# Designing a nanobody against a RelE/StbE toxin

The target is a RelE/StbE family mRNA interferase toxin from Labrys, or possibly one domain of it: MQVRWTTPALSDIEHIHAWHKPHSEHDAAKLVSRLRERAESLAALPKQGRPGRVAGTRELTVSGTSYLILYRLRGDYVDLLRVLHTRQQWPLKS

The starting binder is a nanobody: QVQLQESGGGLVQPGGSLRLSCAASGTLIRVRVMGWYRQAPGKERELVASIASYGMTFYAESVEGRFTISRDNVKNTLYLQMNSLKPEDTAMYYCRDLRSDSWGQGTQVTVSS

This is the structural model for those sequences.
């Protein structure tokens, strides 16, 4: 399958990097690299995440981090929807 | 030109609350990664909270559970609700786009009995 990054998911990665960078540029880069690598692994193993809190979505917890990847399967594509902190409330309340 | 104007600081006793505001012009905060920094006397600036376009928030451990970052996209204003204030929260507070060099003038928060 082919992994596609949505604009919100890319924005989440940028936010995560910006938050961690002042503490350690190296650790921020390593974290983002691990998140991207884990997300890309969904191309080979698209069902490795759990059924998500929102119907039609799946959630992949990234071991050794406080983050999960929210995604959905559509035809031959894995659509990356968000990259969330595990303490972040999801879905967001209106 | 992007301009950021902080307000809402003041003198408050321990356990008290304040709400800081950051009025933005020349940009839309809803499309940015916005944050609050603080700088205590003799210390470096510290990032204490951030919020991004799609609603993710982060908090420093020292303020988690006591501070809440939010925004009003209609008023183009960023907020920091500060509850259960402690003397160690005494600092100049600044709002900022985390990915730019823009700084406001800051607003002073003083927590003392």
């Amino acid at each position: 399958m082919q992994v596609r990054w949505t604009t919100p998911a890319l924005s989440d990665i940028e936010h995560i990097h910006a938050w961690h960078k002042p503490h350690s540029e190296h650790d921020a880069a390593k974290l983002v690299s691990r998140l991207r690598e884990r997300a890309e692994s969904l191309a080979a193993l698209p069902k490795q995440g759990r059924p998500g809190r929102v119907a039609g979505t799946r959630e992949l917890t990234v071991s050794g981090t406080s983050y999960l990847i929210l995604y959905r399967l559509r035809g031959d594509y894995v659509d990356l929807l968000r990259v969330l902190h595990t303490r972040q409330q999801w879905p967001l309340k209106s | 030109q992007v301009q950021l104007q902080e307000s809402g600081g003041g003198l408050v006793q321990p356990g008290g609350s304040l709400r800081l505001s950051c009025a933005a012009s020349g940009t839309l905060i809803r499309v940015r990664v916005m944050g609050w920094y603080r700088q205590a006397p003799g210390k470096e600036r510290e990032l204490v909270a951030s919020i991004a376009s799609y609603g993710m928030t982060f908090y420093a451990e020292s303020v988690e559970g006591r501070f809440t970052i939010s925004r009003d996209n209609v008023k183009n204003t960023l907020y920091l609700q500060m509850n259960s204030l402690k003397p160690e929260d005494t600092a100049m507070y600044y709002c900022r786009d985390l990915r730019s060099d823009s700084w406001g003038q800051g607003t002073q928060v003083t927590v003392s009995s």

The site centers on a target helix running through P8, S11, H15 and W19, with strand residues Y67 and R82 alongside. The binder's CDR2 covers much of this surface, while CDR1 reaches the target's H15 and CDR3 meets its E14 and A18.

All structures and binding effects here are computed predictions, with nothing measured. Numbering is sequential along each chain, with no antibody scheme applied. Each design makes substitutions in the baseline, the best binder so far.

## CDR2 along the target helix

We begin with Y59T, at a binder tyrosine that only grazes the target's W19. The predicted binding is much weaker than the baseline's, and no reliable pose emerges. So little contact cannot explain that loss; the tyrosine may help support the nanobody's own structure.

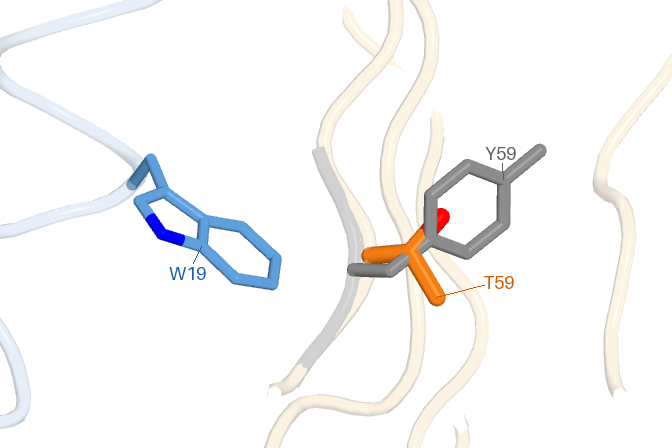
Y59T is overlaid on the earlier pose near target W19, with the old side chain gray, the new one orange and target residues blue. Each close-up shows one of several predicted models, with close polar atoms joined by dashes; the discussion ignores those that don't recur across predictions.

Y59I puts a hydrophobic side chain in the same spot at the edge of W19. Our model estimates that it sharply diminishes binding, again without a dependable pose. Threonine and isoleucine are both smaller and beta-branched, so neither may fill the ring's place.

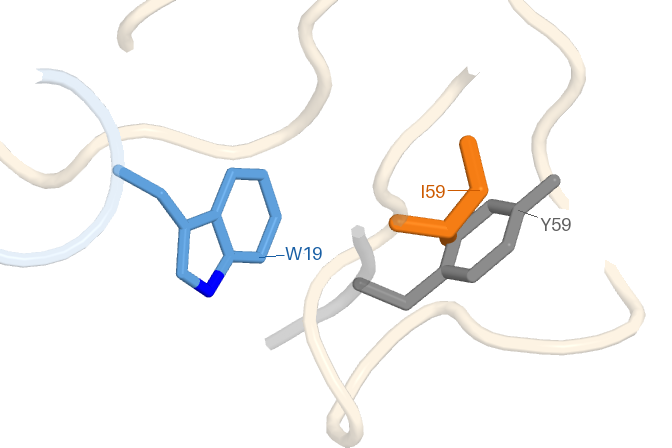
Y59I is shown beside target W19.

I51F enlarges a binder residue that just brushes the target's H15. It likely disfavors complex formation strongly, leaving the binder's placement uncertain. The contacts offer little explanation, though a rigid ring could disturb packing beneath CDR2.

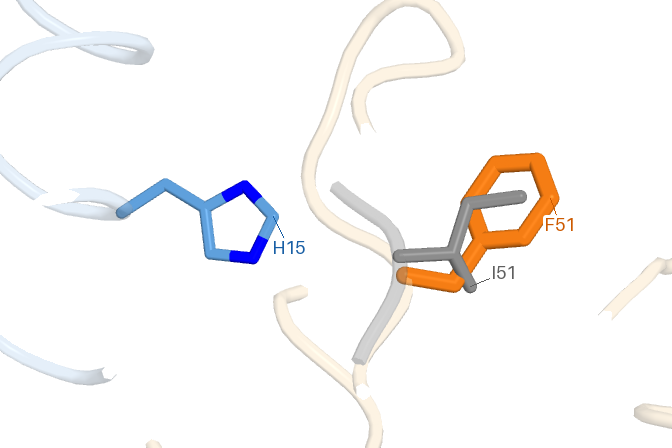
I51F is laid onto the earlier pose near target H15.

F58M replaces a binder ring that rests against the target's H15, I16, W19 and Y67. This is probably a far better binder, and it becomes the baseline. Methionine keeps the same partners, and neighboring T57 gains hydrogen bonding to the target's Q88. A flexible hydrophobic chain may fit among these residues more comfortably than a flat ring does.

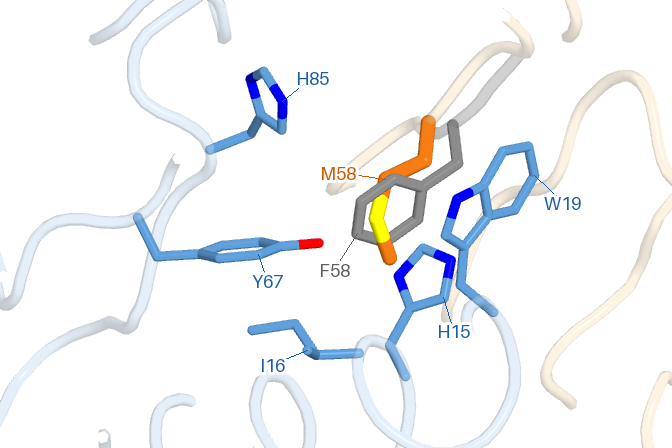
F58M is shown with target H15, I16, W19, Y67 and H85.

## The CDR2 tip and the start of the helix

With F58M carried forward, Y54H alters the loop's tip. The binder's Y54 lies against the target's T7, P8 and S11 and makes a backbone hydrogen bond to R82. The variant is predicted to engage the target far less strongly than the baseline, with no trustworthy pose. Histidine's smaller, more polar ring may cover this patch poorly.

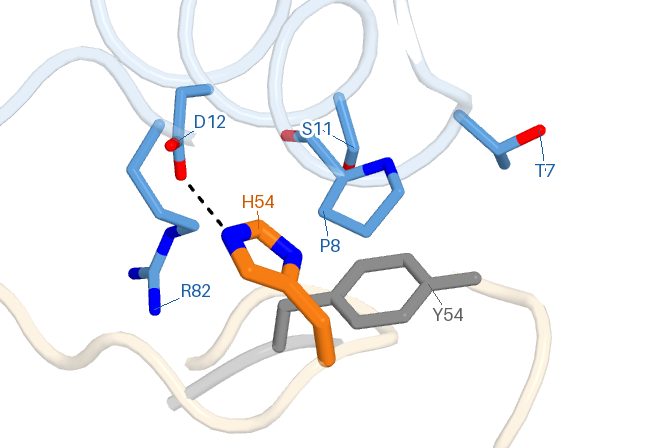
Y54H is shown with target T7, P8, S11, D12 and R82.

Y54K trades that same ring over T7, P8 and S11 for a long, charged chain. Predicted binding falls steeply, and the complex again has no convincing arrangement. Lysine offers no flat face for the target's proline, and its charge may be unwelcome near R82.

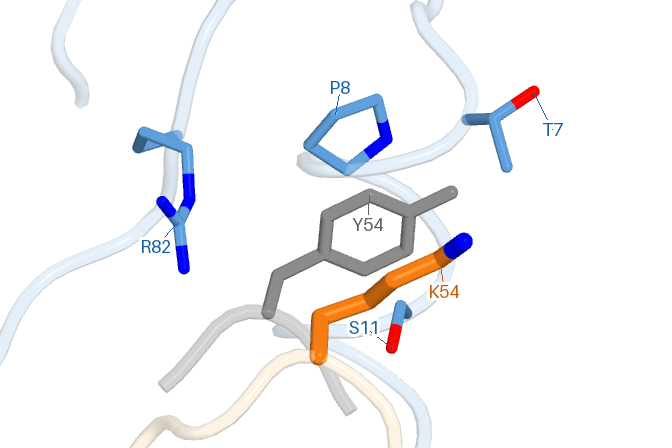
Y54K is shown with target T7, P8, S11 and R82.

Y54L tries a nonpolar replacement on this patch. The model estimates greatly diminished binding. Leucine still meets P8 and S11, but the T7 contact and R82 hydrogen bond disappear, and the binder's M56 loses the target's D12, I16 and L84. Hydrophobicity alone seems insufficient: tyrosine's shape may seat the surrounding loop.

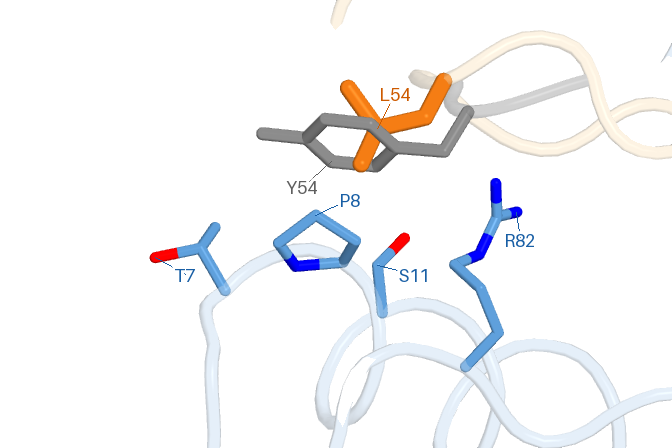
Y54L is shown with target T7, P8, S11 and R82.

## Around the target's H15, A18 and W19

S50H+R99K changes two binder positions. S50 hydrogen-bonds to the target's H15 and sits against W19, while CDR3's R99 only skims E14 in this baseline. The pair likely works strongly against complex formation, and no reliable pose is found. Histidine may crowd the serine's space, but its effect cannot be separated from the lysine's.

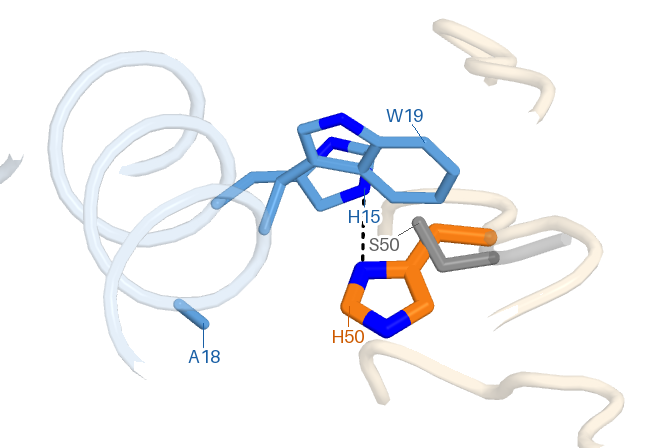
S50H is shown with target H15, A18 and W19.

S50T+L98V adds a methyl group to that serine and shortens the binder leucine touching the target's A18. This is probably a worse binder. Both positions keep their contacts, including the H15 hydrogen bond. Elsewhere, M56 loses I16 and picks up Q88, while T57 loses its hydrogen bonds to Q88. CDR2 may have shifted, though either substitution could be responsible.

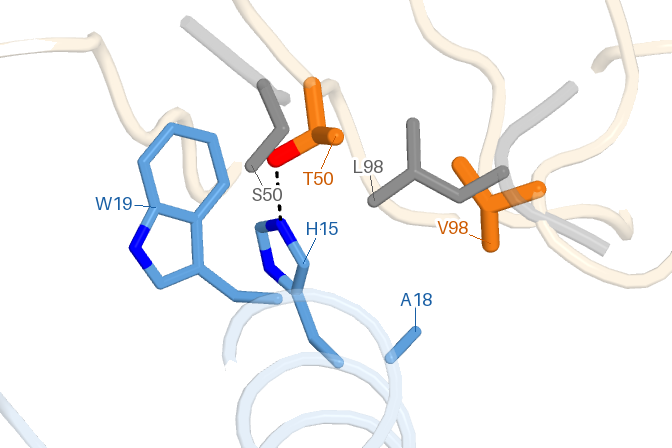
S50T+L98V is shown with target H15, A18 and W19.

S50Y+M56L replaces the serine at H15 and W19 along with a binder methionine that spans the target's D12, H15, I16 and L84. The variant is expected to bind much less strongly than the baseline, and its pose is unresolved. Tyrosine may be too bulky, or branched leucine may lack methionine's reach; the pair cannot tell us which.

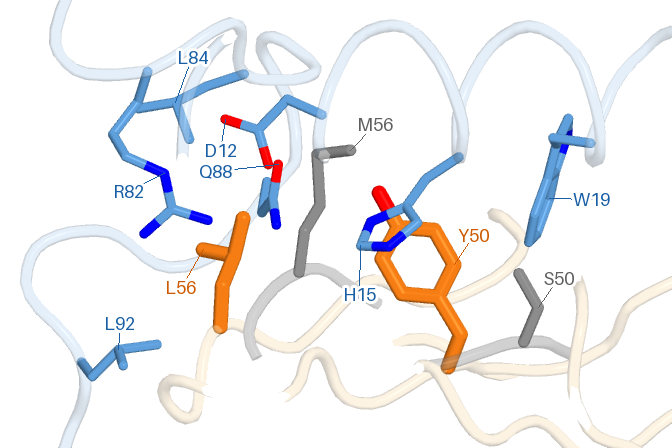
S50Y+M56L is shown with target D12, H15, W19, R82, L84, Q88 and L92.

Y54G+L98E removes the binder's ring from T7, P8 and S11 and places an acid where leucine meets A18. The prediction is a large drop in binding. Glycine barely reaches S11, while glutamate still touches A18. The binder's V33 gains contact with E14 and its S53 gains a backbone hydrogen bond to S11, but M56 loses D12, H15 and I16. This resembles Y54L, suggesting that the missing ring matters, although the glutamate may contribute.

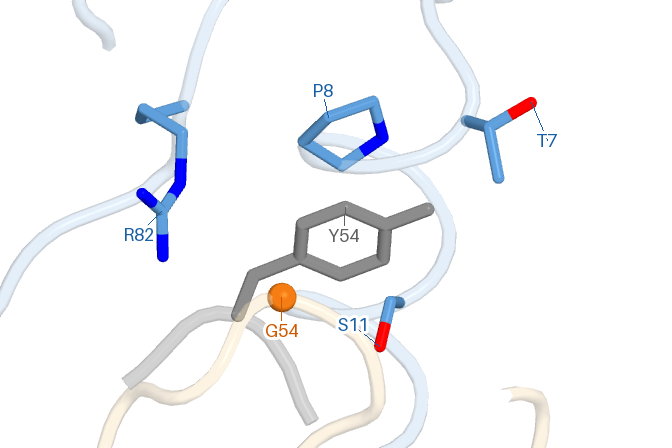
Y54G is shown with target T7, P8, S11 and R82.

S50G, on its own, strips away the binder side chain that meets H15 and W19. Our model estimates a major loss of binding and cannot place the binder with confidence. Glycine adds no bulk, so the likely cost is the missing hydroxyl, perhaps with a looser backbone.

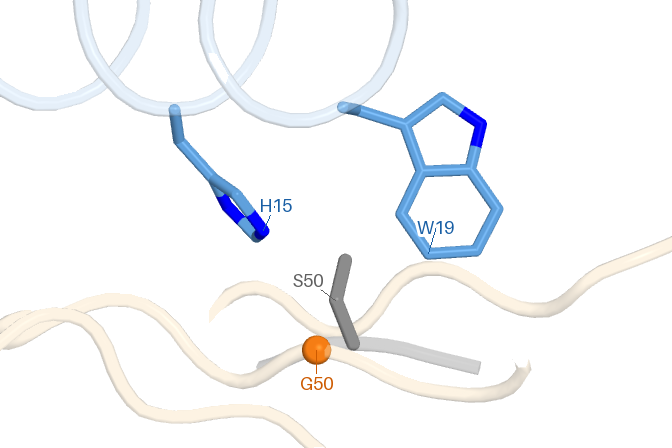
S50G is shown with target H15 and W19.

A52W swaps a small binder alanine, tucked against the target's H15, for the largest side chain. Complex formation is likely much less favorable, with no credible pose. If only a methyl group fits here, tryptophan would hold CDR2 away from the helix.

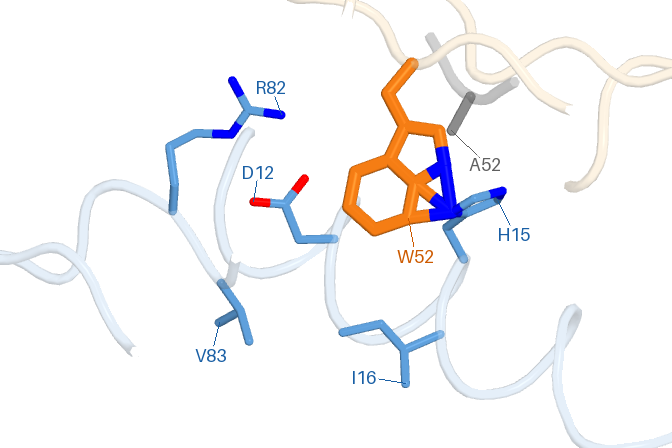
A52W is shown with target D12, H15, I16, R82 and V83.

## The helix face and the target's C-terminal loop

T57R replaces the binder threonine that hydrogen-bonds to the target's Q88 through both backbone and side chain. It is probably a neutral change, and the baseline stays. Arginine hardly touches Q88. The binder's M56 loses I16 and M58 loses Y67, while S50 gains packing against H15. The Q88 bonds thus appear dispensable, so they may not explain the gain from F58M.

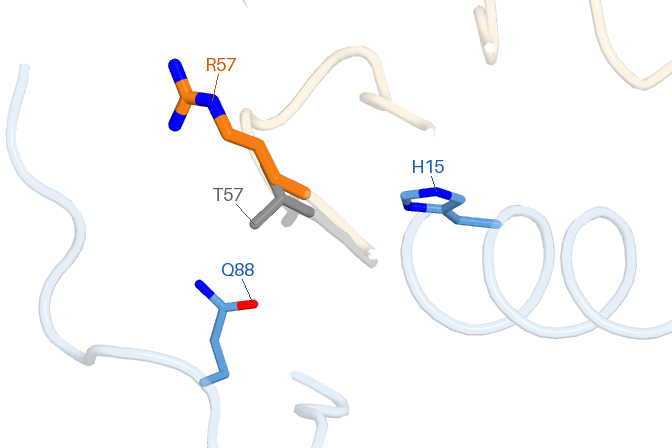
T57R is shown with target H15 and Q88.

A52L puts a medium-sized hydrophobic residue in place of the alanine against H15. The variant is predicted to engage the target much more weakly than the baseline, and no dependable pose appears. Together with A52W, this suggests there is little spare room here.

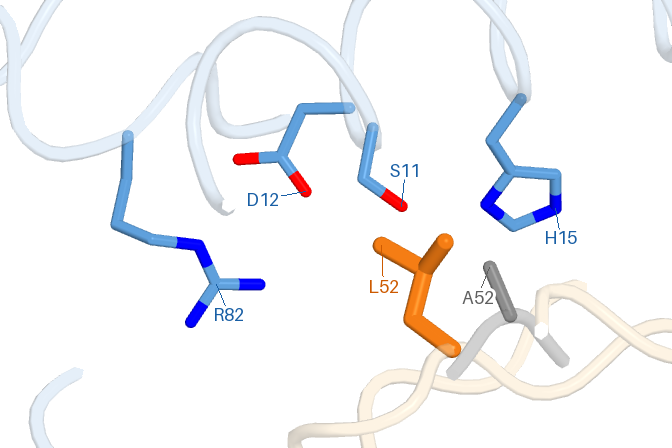
A52L is shown with target S11, D12, H15 and R82.

G55A+L98M changes a binder glycine that lightly brushes the target's L92 and the leucine resting on A18. Predicted binding is about unchanged, so neither substitution is kept. Alanine remains marginal at L92 and methionine still covers A18, while M56's contact with I16 and T57's bonds to Q88 are lost. Both positions may tolerate modest changes, unless the two effects cancel.

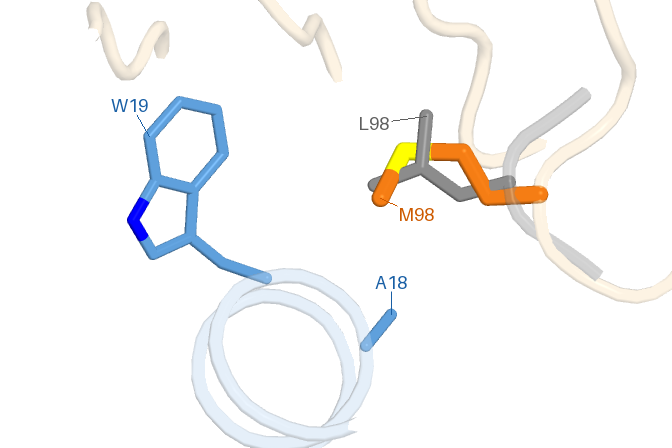
L98M is shown with target A18 and W19.

S50E brings a longer, negatively charged side chain to the serine's place at H15 and W19. The model estimates much weaker binding, with no reliable pose. Glutamate can hydrogen-bond to histidine, but its length and the cost of burying a charge probably count against it. Across the variants, this spot seems to suit a small hydroxyl.

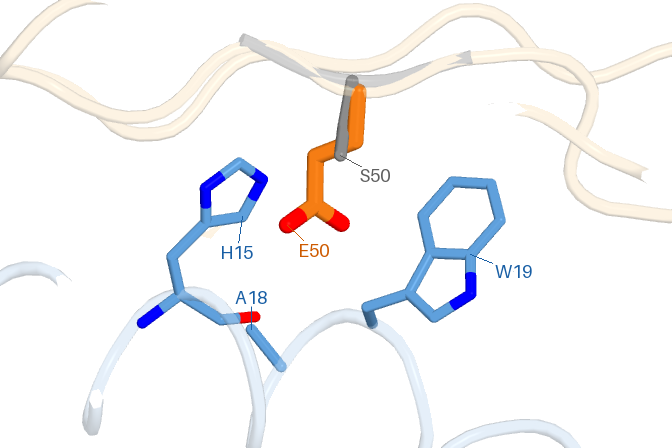
S50E is overlaid on the earlier pose with target H15, A18 and W19.

V33I+S53G lengthens a CDR1 valine that touches the target's H15 and removes a CDR2 serine that hydrogen-bonds to S11. The pair likely favors complex formation strongly, and it becomes the baseline. Isoleucine reaches E14 and A18 as well as H15, while glycine makes no consistent target contact. The extra carbon may fill a gap along the helix, and glycine may let CDR2 settle, but neither can be credited alone.

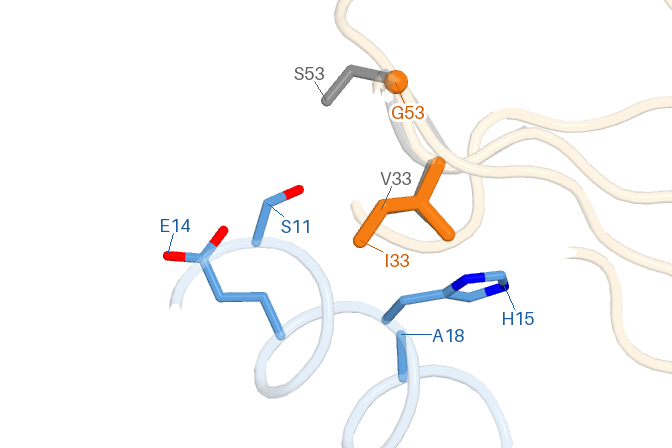
V33I+S53G is shown with target S11, E14, H15 and A18.

## What this target wants from a binder

The best design overall carries V33I+S53G+F58M. It has a confidently modeled interface and is predicted to bind far better than the starting nanobody.

The final sequence is: QVQLQESGGGLVQPGGSLRLSCAASGTLIRVRIMGWYRQAPGKERELVASIAGYGMTMYAESVEGRFTISRDNVKNTLYLQMNSLKPEDTAMYYCRDLRSDSWGQGTQVTVSS

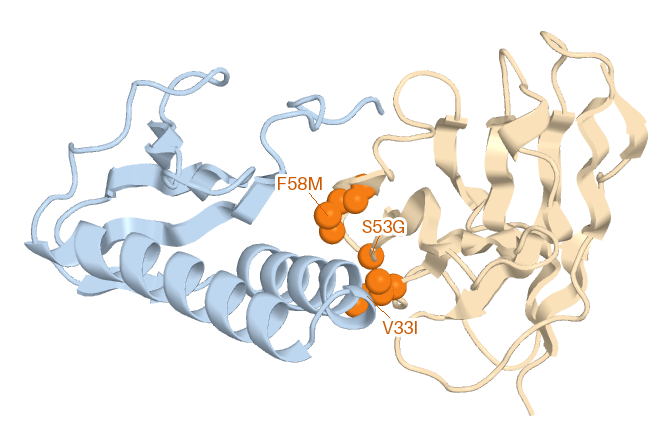
The whole final complex is shown with the target pale blue, the binder pale orange and side chains that differ from the start as orange spheres.

The predictions favor a close fit around the target's H15. On the binder, that means serine at 50 for the hydrogen bond, a small alanine at 52, and flexible hydrophobic chains, M56 and M58, extending toward the target's I16. Methionine at 58 is the only gain traced to a single substitution. Isoleucine at 33 is favored together with glycine at 53.

The binder's Y54 supplies a broad ring over the target's P8, while L47 and L98 give nonpolar cover to W19 and A18. At the margins, the final model has salt bridges from the binder's R99 to E14 and from its E64 to R87, though neither is tested in isolation. Position 57 appears more forgiving, as do 55 and 98 when changed modestly together.

The predictions argue against bulk at 52, against enlarging, charging or removing the side chain at 50, and against giving up tyrosine at 54. They also favor keeping I51 and Y59, where the substitutions tried are predicted to be costly even though these residues scarcely touch the target.